# Minibinder design against a Listeria WXG100 family type VII secretion target

Target sequence: MEREDDALYAIKNKIRHLEDMEEDIHQARREIDDILYHMKEVWRGEHAEHTFWQIEDEVNHYNRRTACMTNDIHTELNNEQKKHRQNLHALETKQQDIKKEMT

Starting binder: MSRRRRVLRRASRLAEALAEGAKDGSLAKDASASTYGEIFRAYLRRLFRLDGDDDEEVLDRAVDVIERAIEEAR

The two are predicted to dock like this:
Amino acid sequence: MEREDDALYAIKNKIRHLEDMEEDIHQARREIDDILYHMKEVWRGEHAEHTFWQIEDEVNHYNRRTACMTNDIHTELNNEQKKHRQNLHALETKQQDIKKEMT
Amino acid sequence: MSRRRRVLRRASRLAEALAEGAKDGSLAKDASASTYGEIFRAYLRRLFRLDGDDDEEVLDRAVDVIERAIEEAR
């Protein structure tokens, strides 16, 4: 039981760090959107429009990749957390069964 | 290709597009070359995750490439 509780504590800390990283990514996305808005204020025309399309495509690809990465890590951590909780439940059930037989 | 080389290649392509903008009048006439340099410094920093202290040199070089291209075209 202490090993499973230690593992759950470690996973909880990893989830907290992942959530901090997700907020940093979200903030970076807001900053890039602001930068693009400022670019459009100081640069107009056909060459500018083509460059903005390329920049928006690059930013969308970056955002999709980072979202996929963080979602995968969330899934792995949630699965590990579920596994340890199931192990704890199984151990508690065995302890209850042993207690009944001793009576 | 190293991240440094990718950054400088992207900066060169931006510099070419911005130089064309300076020649054809599509850049804002009251915006200095450093205005574009700082906008694209922030962009390149975020796109390439150049968050370390040792990344500032490549950003300085990228900005220099952009600013010189605009200044020479104007």

All structures and binding effects described here are computed predictions, not measurements.

## Binder helix 2 and the target's helical face

The first design, p.Tyr43Arg, is strongly disfavored by the calculation. Binder Tyr43, on helix 2, lies against target Met39 and Ile55 and hydrogen-bonds to target Glu58. With arginine, no reliable complex emerges. Arginine could in principle pair with the glutamate, but it probably cannot replace an aromatic ring between hydrophobic side chains. The starting binder remains the incumbent, the best design so far.

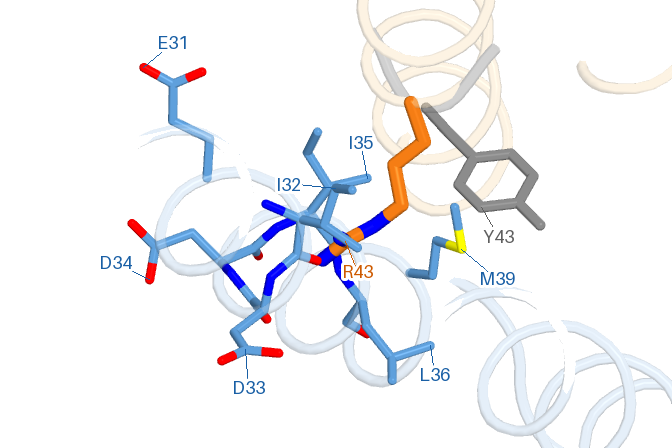
Replacement p.Tyr43Arg laid onto the earlier pose, with the old side chain gray, the new one orange, and target residues including Ile35 and Met39 blue. Dashes in these pictures mark polar contacts in a single prediction; the discussion ignores those that don't recur across predictions.

Together, p.Glu20Asp and p.Leu47Ile are predicted to be helpful. On helix 1, either acid at position 20 rests against target His47. On helix 2, Leu47 only grazes target Glu58 and Tyr62, whereas Ile47 settles against target Val59, and binder Arg46 gains contact with target Ala28. Better hydrophobic fit may explain the gain, though neither replacement is tested alone. Both enter the incumbent.

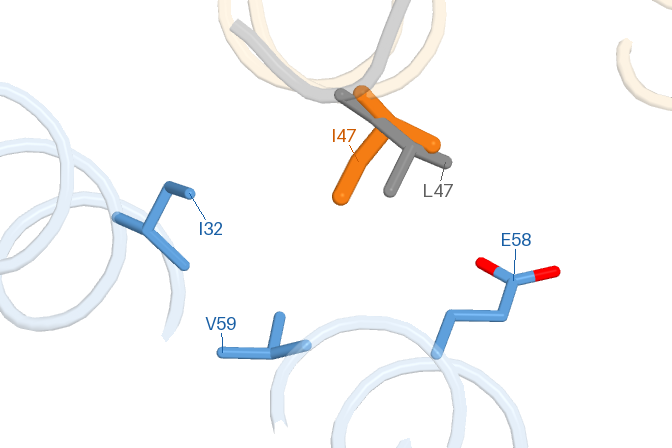
Replacement p.Leu47Ile with target Ile32, Glu58 and Val59.

## Around target Trp43

The calculation strongly disfavors the combination of p.Leu18Thr, p.Ser26Asp and p.Tyr43Leu. In the incumbent, Leu18 on helix 1 contacts target Trp43, while loop residue Ser26 hydrogen-bonds to that tryptophan and to the backbone of target Arg44. This design alters both, removes the binder's Tyr43 ring, and has no dependable pose. The blame cannot be assigned to any one change.

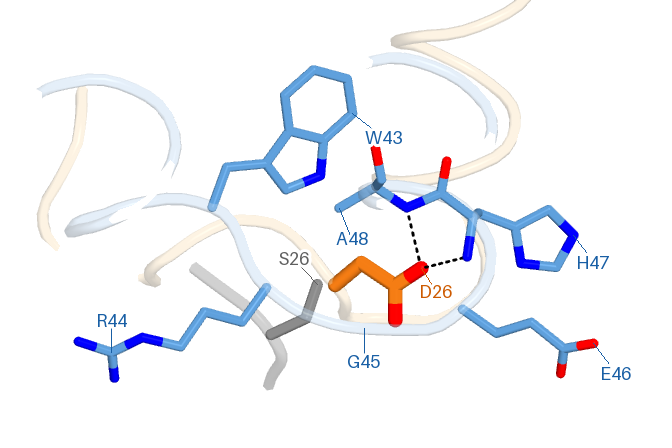
Replacement p.Ser26Asp with target Trp43 through Ala48.

Pairing p.Gly25Pro with p.Glu56Asp is predicted to be very harmful. Neither binder Gly25, in the loop, nor Glu56, on helix 3, touches the target steadily, so contacts do not explain why the complex becomes uncertain. Proline may forbid a loop shape that glycine allows.

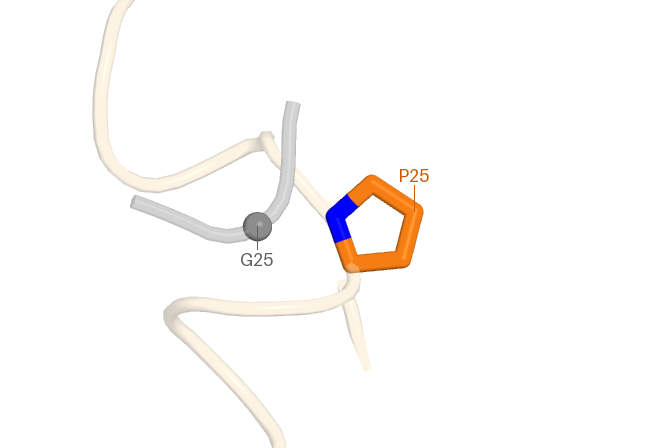
Replacement p.Gly25Pro laid onto the earlier pose, with no target residue near enough to draw.

On its own, p.Leu18Asp is strongly disfavored by the calculation. The leucine that meets target Trp43 becomes a short, charged residue, and the binder can no longer be placed with confidence. Burying a carboxylate beside the indole ring is probably costly.

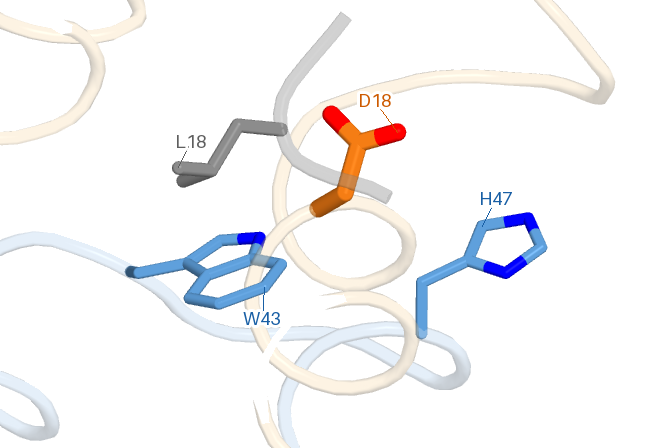
Replacement p.Leu18Asp laid onto the earlier pose, with target Trp43 and His47.

For p.Leu27Tyr, the predicted effect is very harmful. Leu27 reaches from the binder loop to target Trp43, and the tyrosine design yields no convincing complex. The space beside the tryptophan may suit an aliphatic side chain better than a long ring with a polar tip.

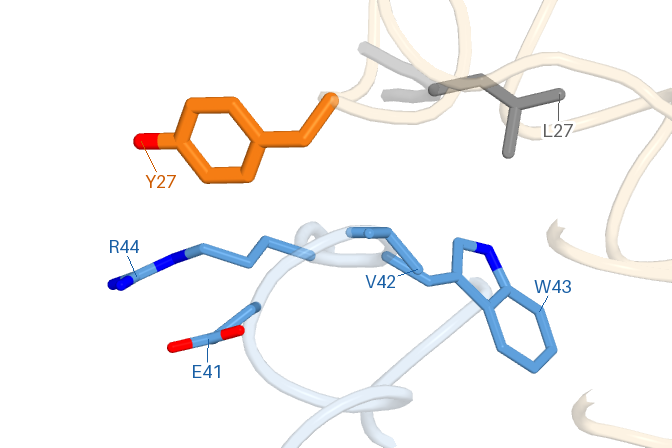
Replacement p.Leu27Tyr with target Glu41 through Arg44.

A design with p.Ala17Glu and p.Tyr36Thr is disfavored by the calculation. Position 17 on helix 1 touches target Trp43 as either residue. Tyr36 on helix 2 leans on target Val42 and hydrogen-bonds to its backbone, but threonine makes no lasting contact. Binder Ile39 trades target His38 for Ile35, binder Tyr43 loses target Met39, and binder Arg49 gains target Tyr62. Either the lost tyrosine contacts or the new charge near the tryptophan could be responsible.

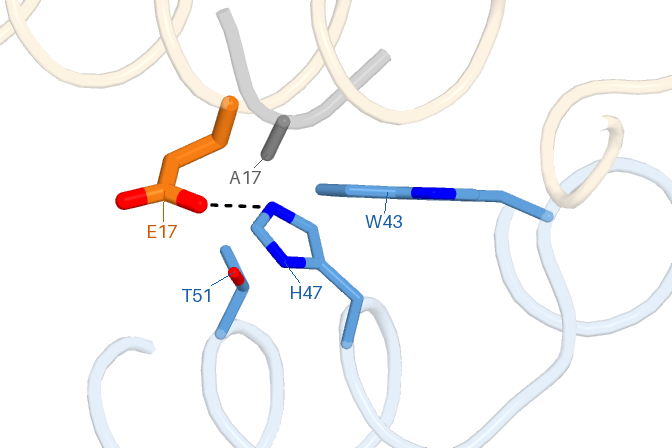
Replacement p.Ala17Glu with target Trp43, His47 and Thr51.

Combining p.Leu27Pro and p.Tyr43Leu is predicted to be very harmful. The binder gives up a leucine that meets target Trp43 and the hydroxyl that bonds to target Glu58, and no trustworthy pose remains. Proline may also distort the loop.

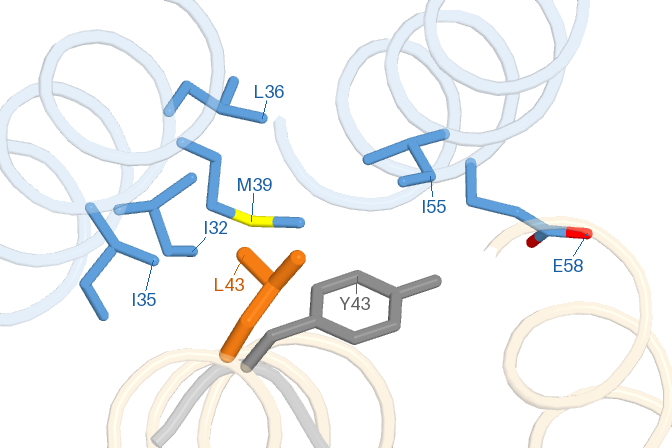
Replacement p.Tyr43Leu with target residues including Met39, Ile55 and Glu58.

## Near target Glu31 and Glu58

The pair p.Tyr43Leu and p.Arg46His is strongly disfavored by the calculation. On helix 2 of the incumbent, Arg46 forms a salt bridge with target Glu31 and lies along target Ala28 and Ile32. Histidine, shorter and mostly neutral, is unlikely to keep that bridge. The complex becomes uncertain, but that happens in every design so far containing Leu43, so the histidine's share is unknown.

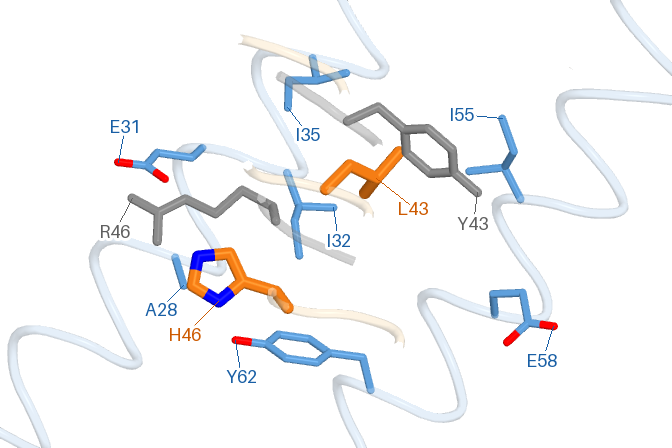
Replacements p.Arg46His and p.Tyr43Leu with target residues including Glu31, Ile32, Ile55 and Glu58.

Taken together, p.Arg13Phe, p.Arg46Lys and p.Ile47Tyr are predicted to be very harmful. Binder Arg13, on helix 1, has no steady target contact to lose. Lysine keeps the charge facing target Glu31 with less reach, and tyrosine may crowd the spot where isoleucine meets target Val59. The design gives no reliable pose, and these effects cannot be separated.

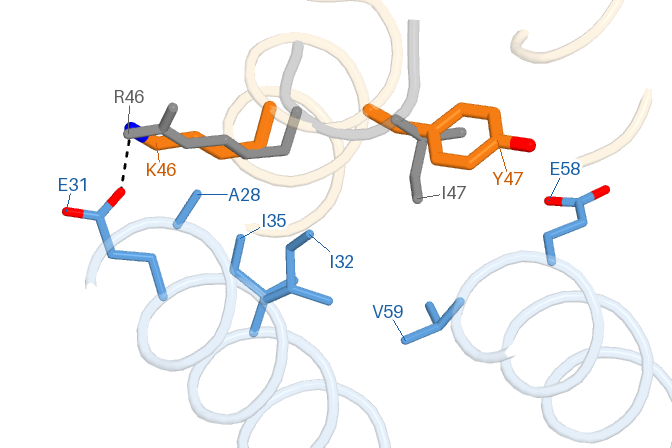
Replacements p.Arg46Lys and p.Ile47Tyr with target residues including Glu31, Glu58 and Val59.

## Along target Val42 to Ala48

The single replacement p.Ala28Tyr is strongly disfavored by the calculation. Binder Ala28, in the loop, touches target Val42 and shares a backbone hydrogen bond with it. With tyrosine, the binder finds no well-defined placement, perhaps because the ring interferes with this close approach of the two backbones.

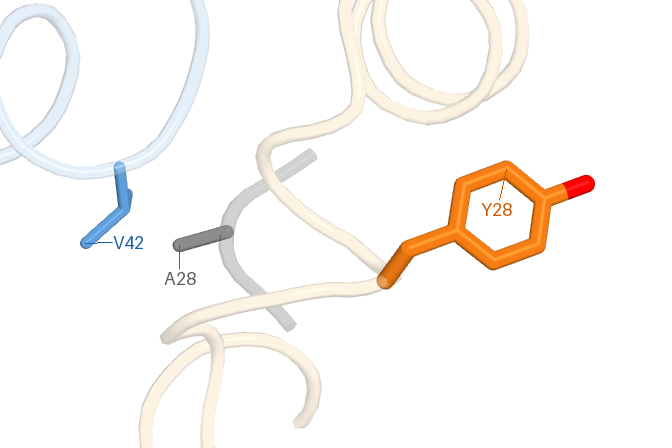
Replacement p.Ala28Tyr laid onto the earlier pose, with target Val42.

The single replacement p.Ser26Glu is strongly favored by the calculation. Glu26 keeps serine's hydrogen bonds to target Trp43 and, backbone to backbone, to target Arg44. It also nestles against target Arg44, Gly45 and His47 and hydrogen-bonds to the backbone of target Glu46, His47 and Ala48. These last residues begin a helix, so the carboxylate probably caps their exposed amide groups, a well-known role for an acidic side chain. Elsewhere, binder Arg10 gains packing against target Glu58, and binder Asp24 against target His47. This design becomes the incumbent.

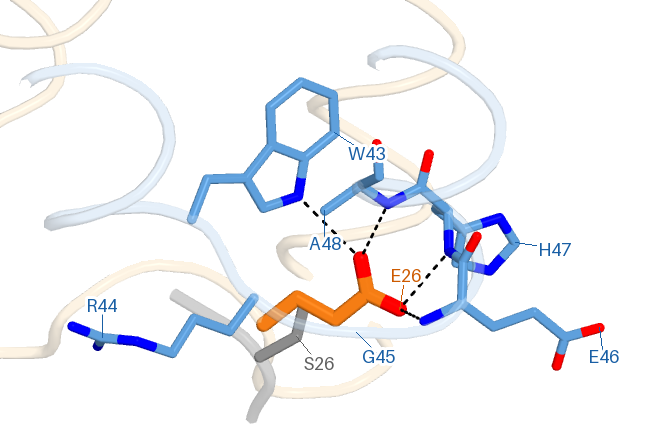
Replacement p.Ser26Glu with target Trp43 through Ala48.

With p.Glu26Leu and p.Ala28Ile, the predicted effect is very harmful. Leucine's side chain cannot accept hydrogen bonds from the start of the target helix, and branched isoleucine may hinder the backbone pairing with target Val42. Either could account for the absence of a credible complex.

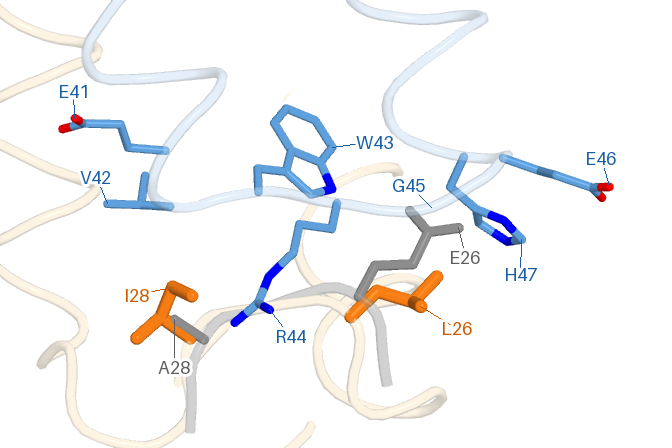
Replacements p.Glu26Leu and p.Ala28Ile with target Glu41 through His47.

The design carrying p.Lys23Arg, p.Ala28Arg and p.Arg49Gly is favored by the calculation. Arg28 retains alanine's packing and backbone bond with target Val42, so size alone does not seem to be tyrosine's problem there, and flexibility may matter. Position 23 on helix 1 has no steady contact before or after. Loop residue Arg49 only brushes target Tyr62, Thr66 and Met69, and glycine makes no lasting contact. The contacts leave the gain unexplained, and all three replacements carry forward.

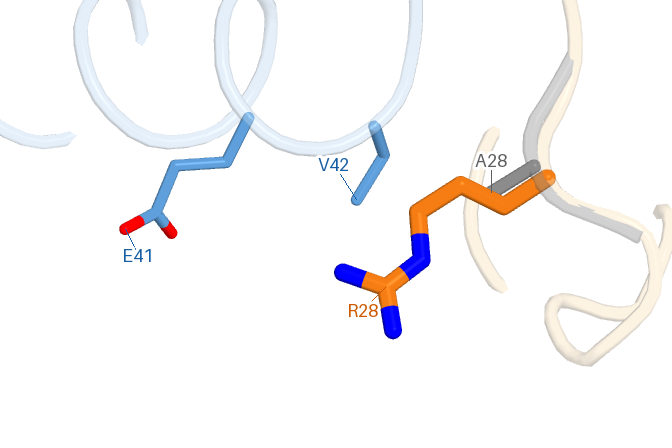
Replacement p.Ala28Arg with target Glu41 and Val42.

As a set, p.Asp20Glu, p.Lys29Glu and p.Tyr36Ile are predicted to be harmless but no real help, so the incumbent stays. Glu20 adds a hydrogen bond to target His47, while loop position 29 remains without a steady contact. Ile36 loses tyrosine's hydrogen bond and scarcely reaches target Val42, but binder Ala31 and Ile39 now touch that valine. Binder Arg10 loses its packing against target Glu58. These gains and losses may cancel.

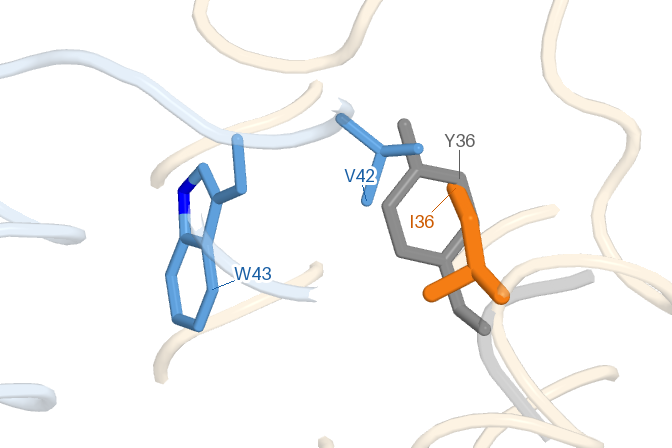
Replacement p.Tyr36Ile with target Val42 and Trp43.

Joining p.Leu27Pro to p.Tyr36Met is strongly disfavored by the calculation. The replaced residues contact target Trp43 and Val42, respectively, and the new design has no dependable pose. Proline is the likelier cause, since position 36 accepts isoleucine in the preceding combination, but neither replacement is isolated.

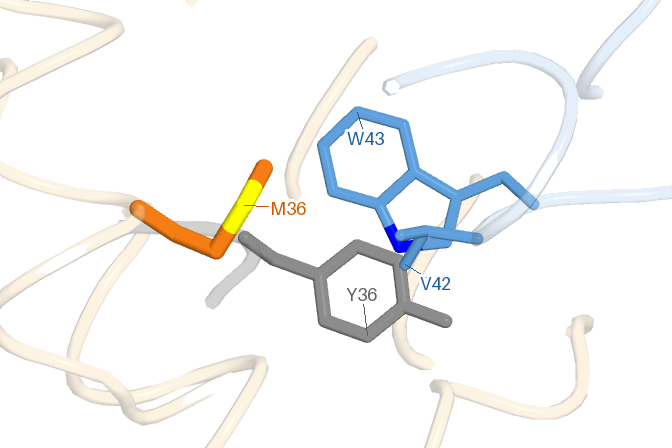
Replacement p.Tyr36Met with target Val42 and Trp43.

## The whole interface

The best design carries p.Glu20Asp, p.Lys23Arg, p.Ser26Glu, p.Ala28Arg, p.Leu47Ile and p.Arg49Gly. The calculation strongly favors it over the start and models its interface with confidence.

Final binder: MSRRRRVLRRASRLAEALADGARDGELRKDASASTYGEIFRAYLRRIFGLDGDDDEEVLDRAVDVIERAIEEAR

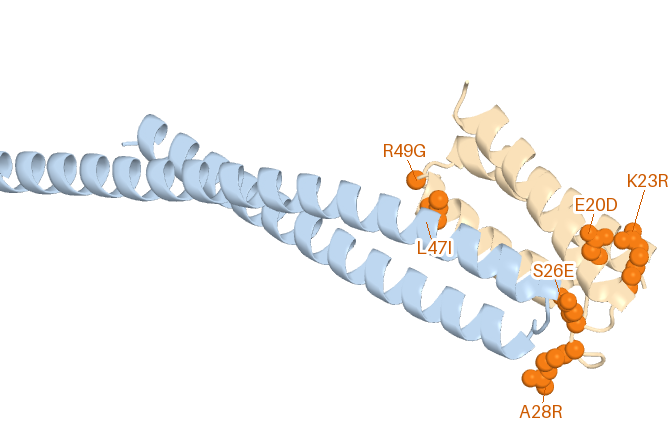
The final complex, with the target pale blue, the binder pale orange, and side chains that differ from the start as orange spheres.

The predictions favor a binder that surrounds target Trp43 with nonpolar side chains, here Ala17, Leu18, Leu27 and Phe40, and places glutamate at position 26 to meet the backbone of target Glu46 to Ala48. That glutamate is the only gain traced to a single replacement. Nearby, binder Asp20 and Asp24 contact target His47, and binder position 28, as alanine or arginine, pairs with the backbone of target Val42. Binder Tyr36 also holds that valine, though it appears replaceable in some combinations.

Along the target helices, the favored design sets binder Ile39, Ala42 and Ile47 against target Met39, Ile35 and Val59, respectively. Binder Tyr43 supplies both a ring for packing and a hydrogen bond to target Glu58, while binder Arg10 and Arg46 form salt bridges with target Glu58 and Glu31.

The predictions argue most directly against aspartate at binder position 18, tyrosine at 27 or 28, and arginine at 43. Proline at 25 or 27, leucine at 26 or 43, and replacements of Arg46 also look risky, although that evidence comes only from designs with several changes.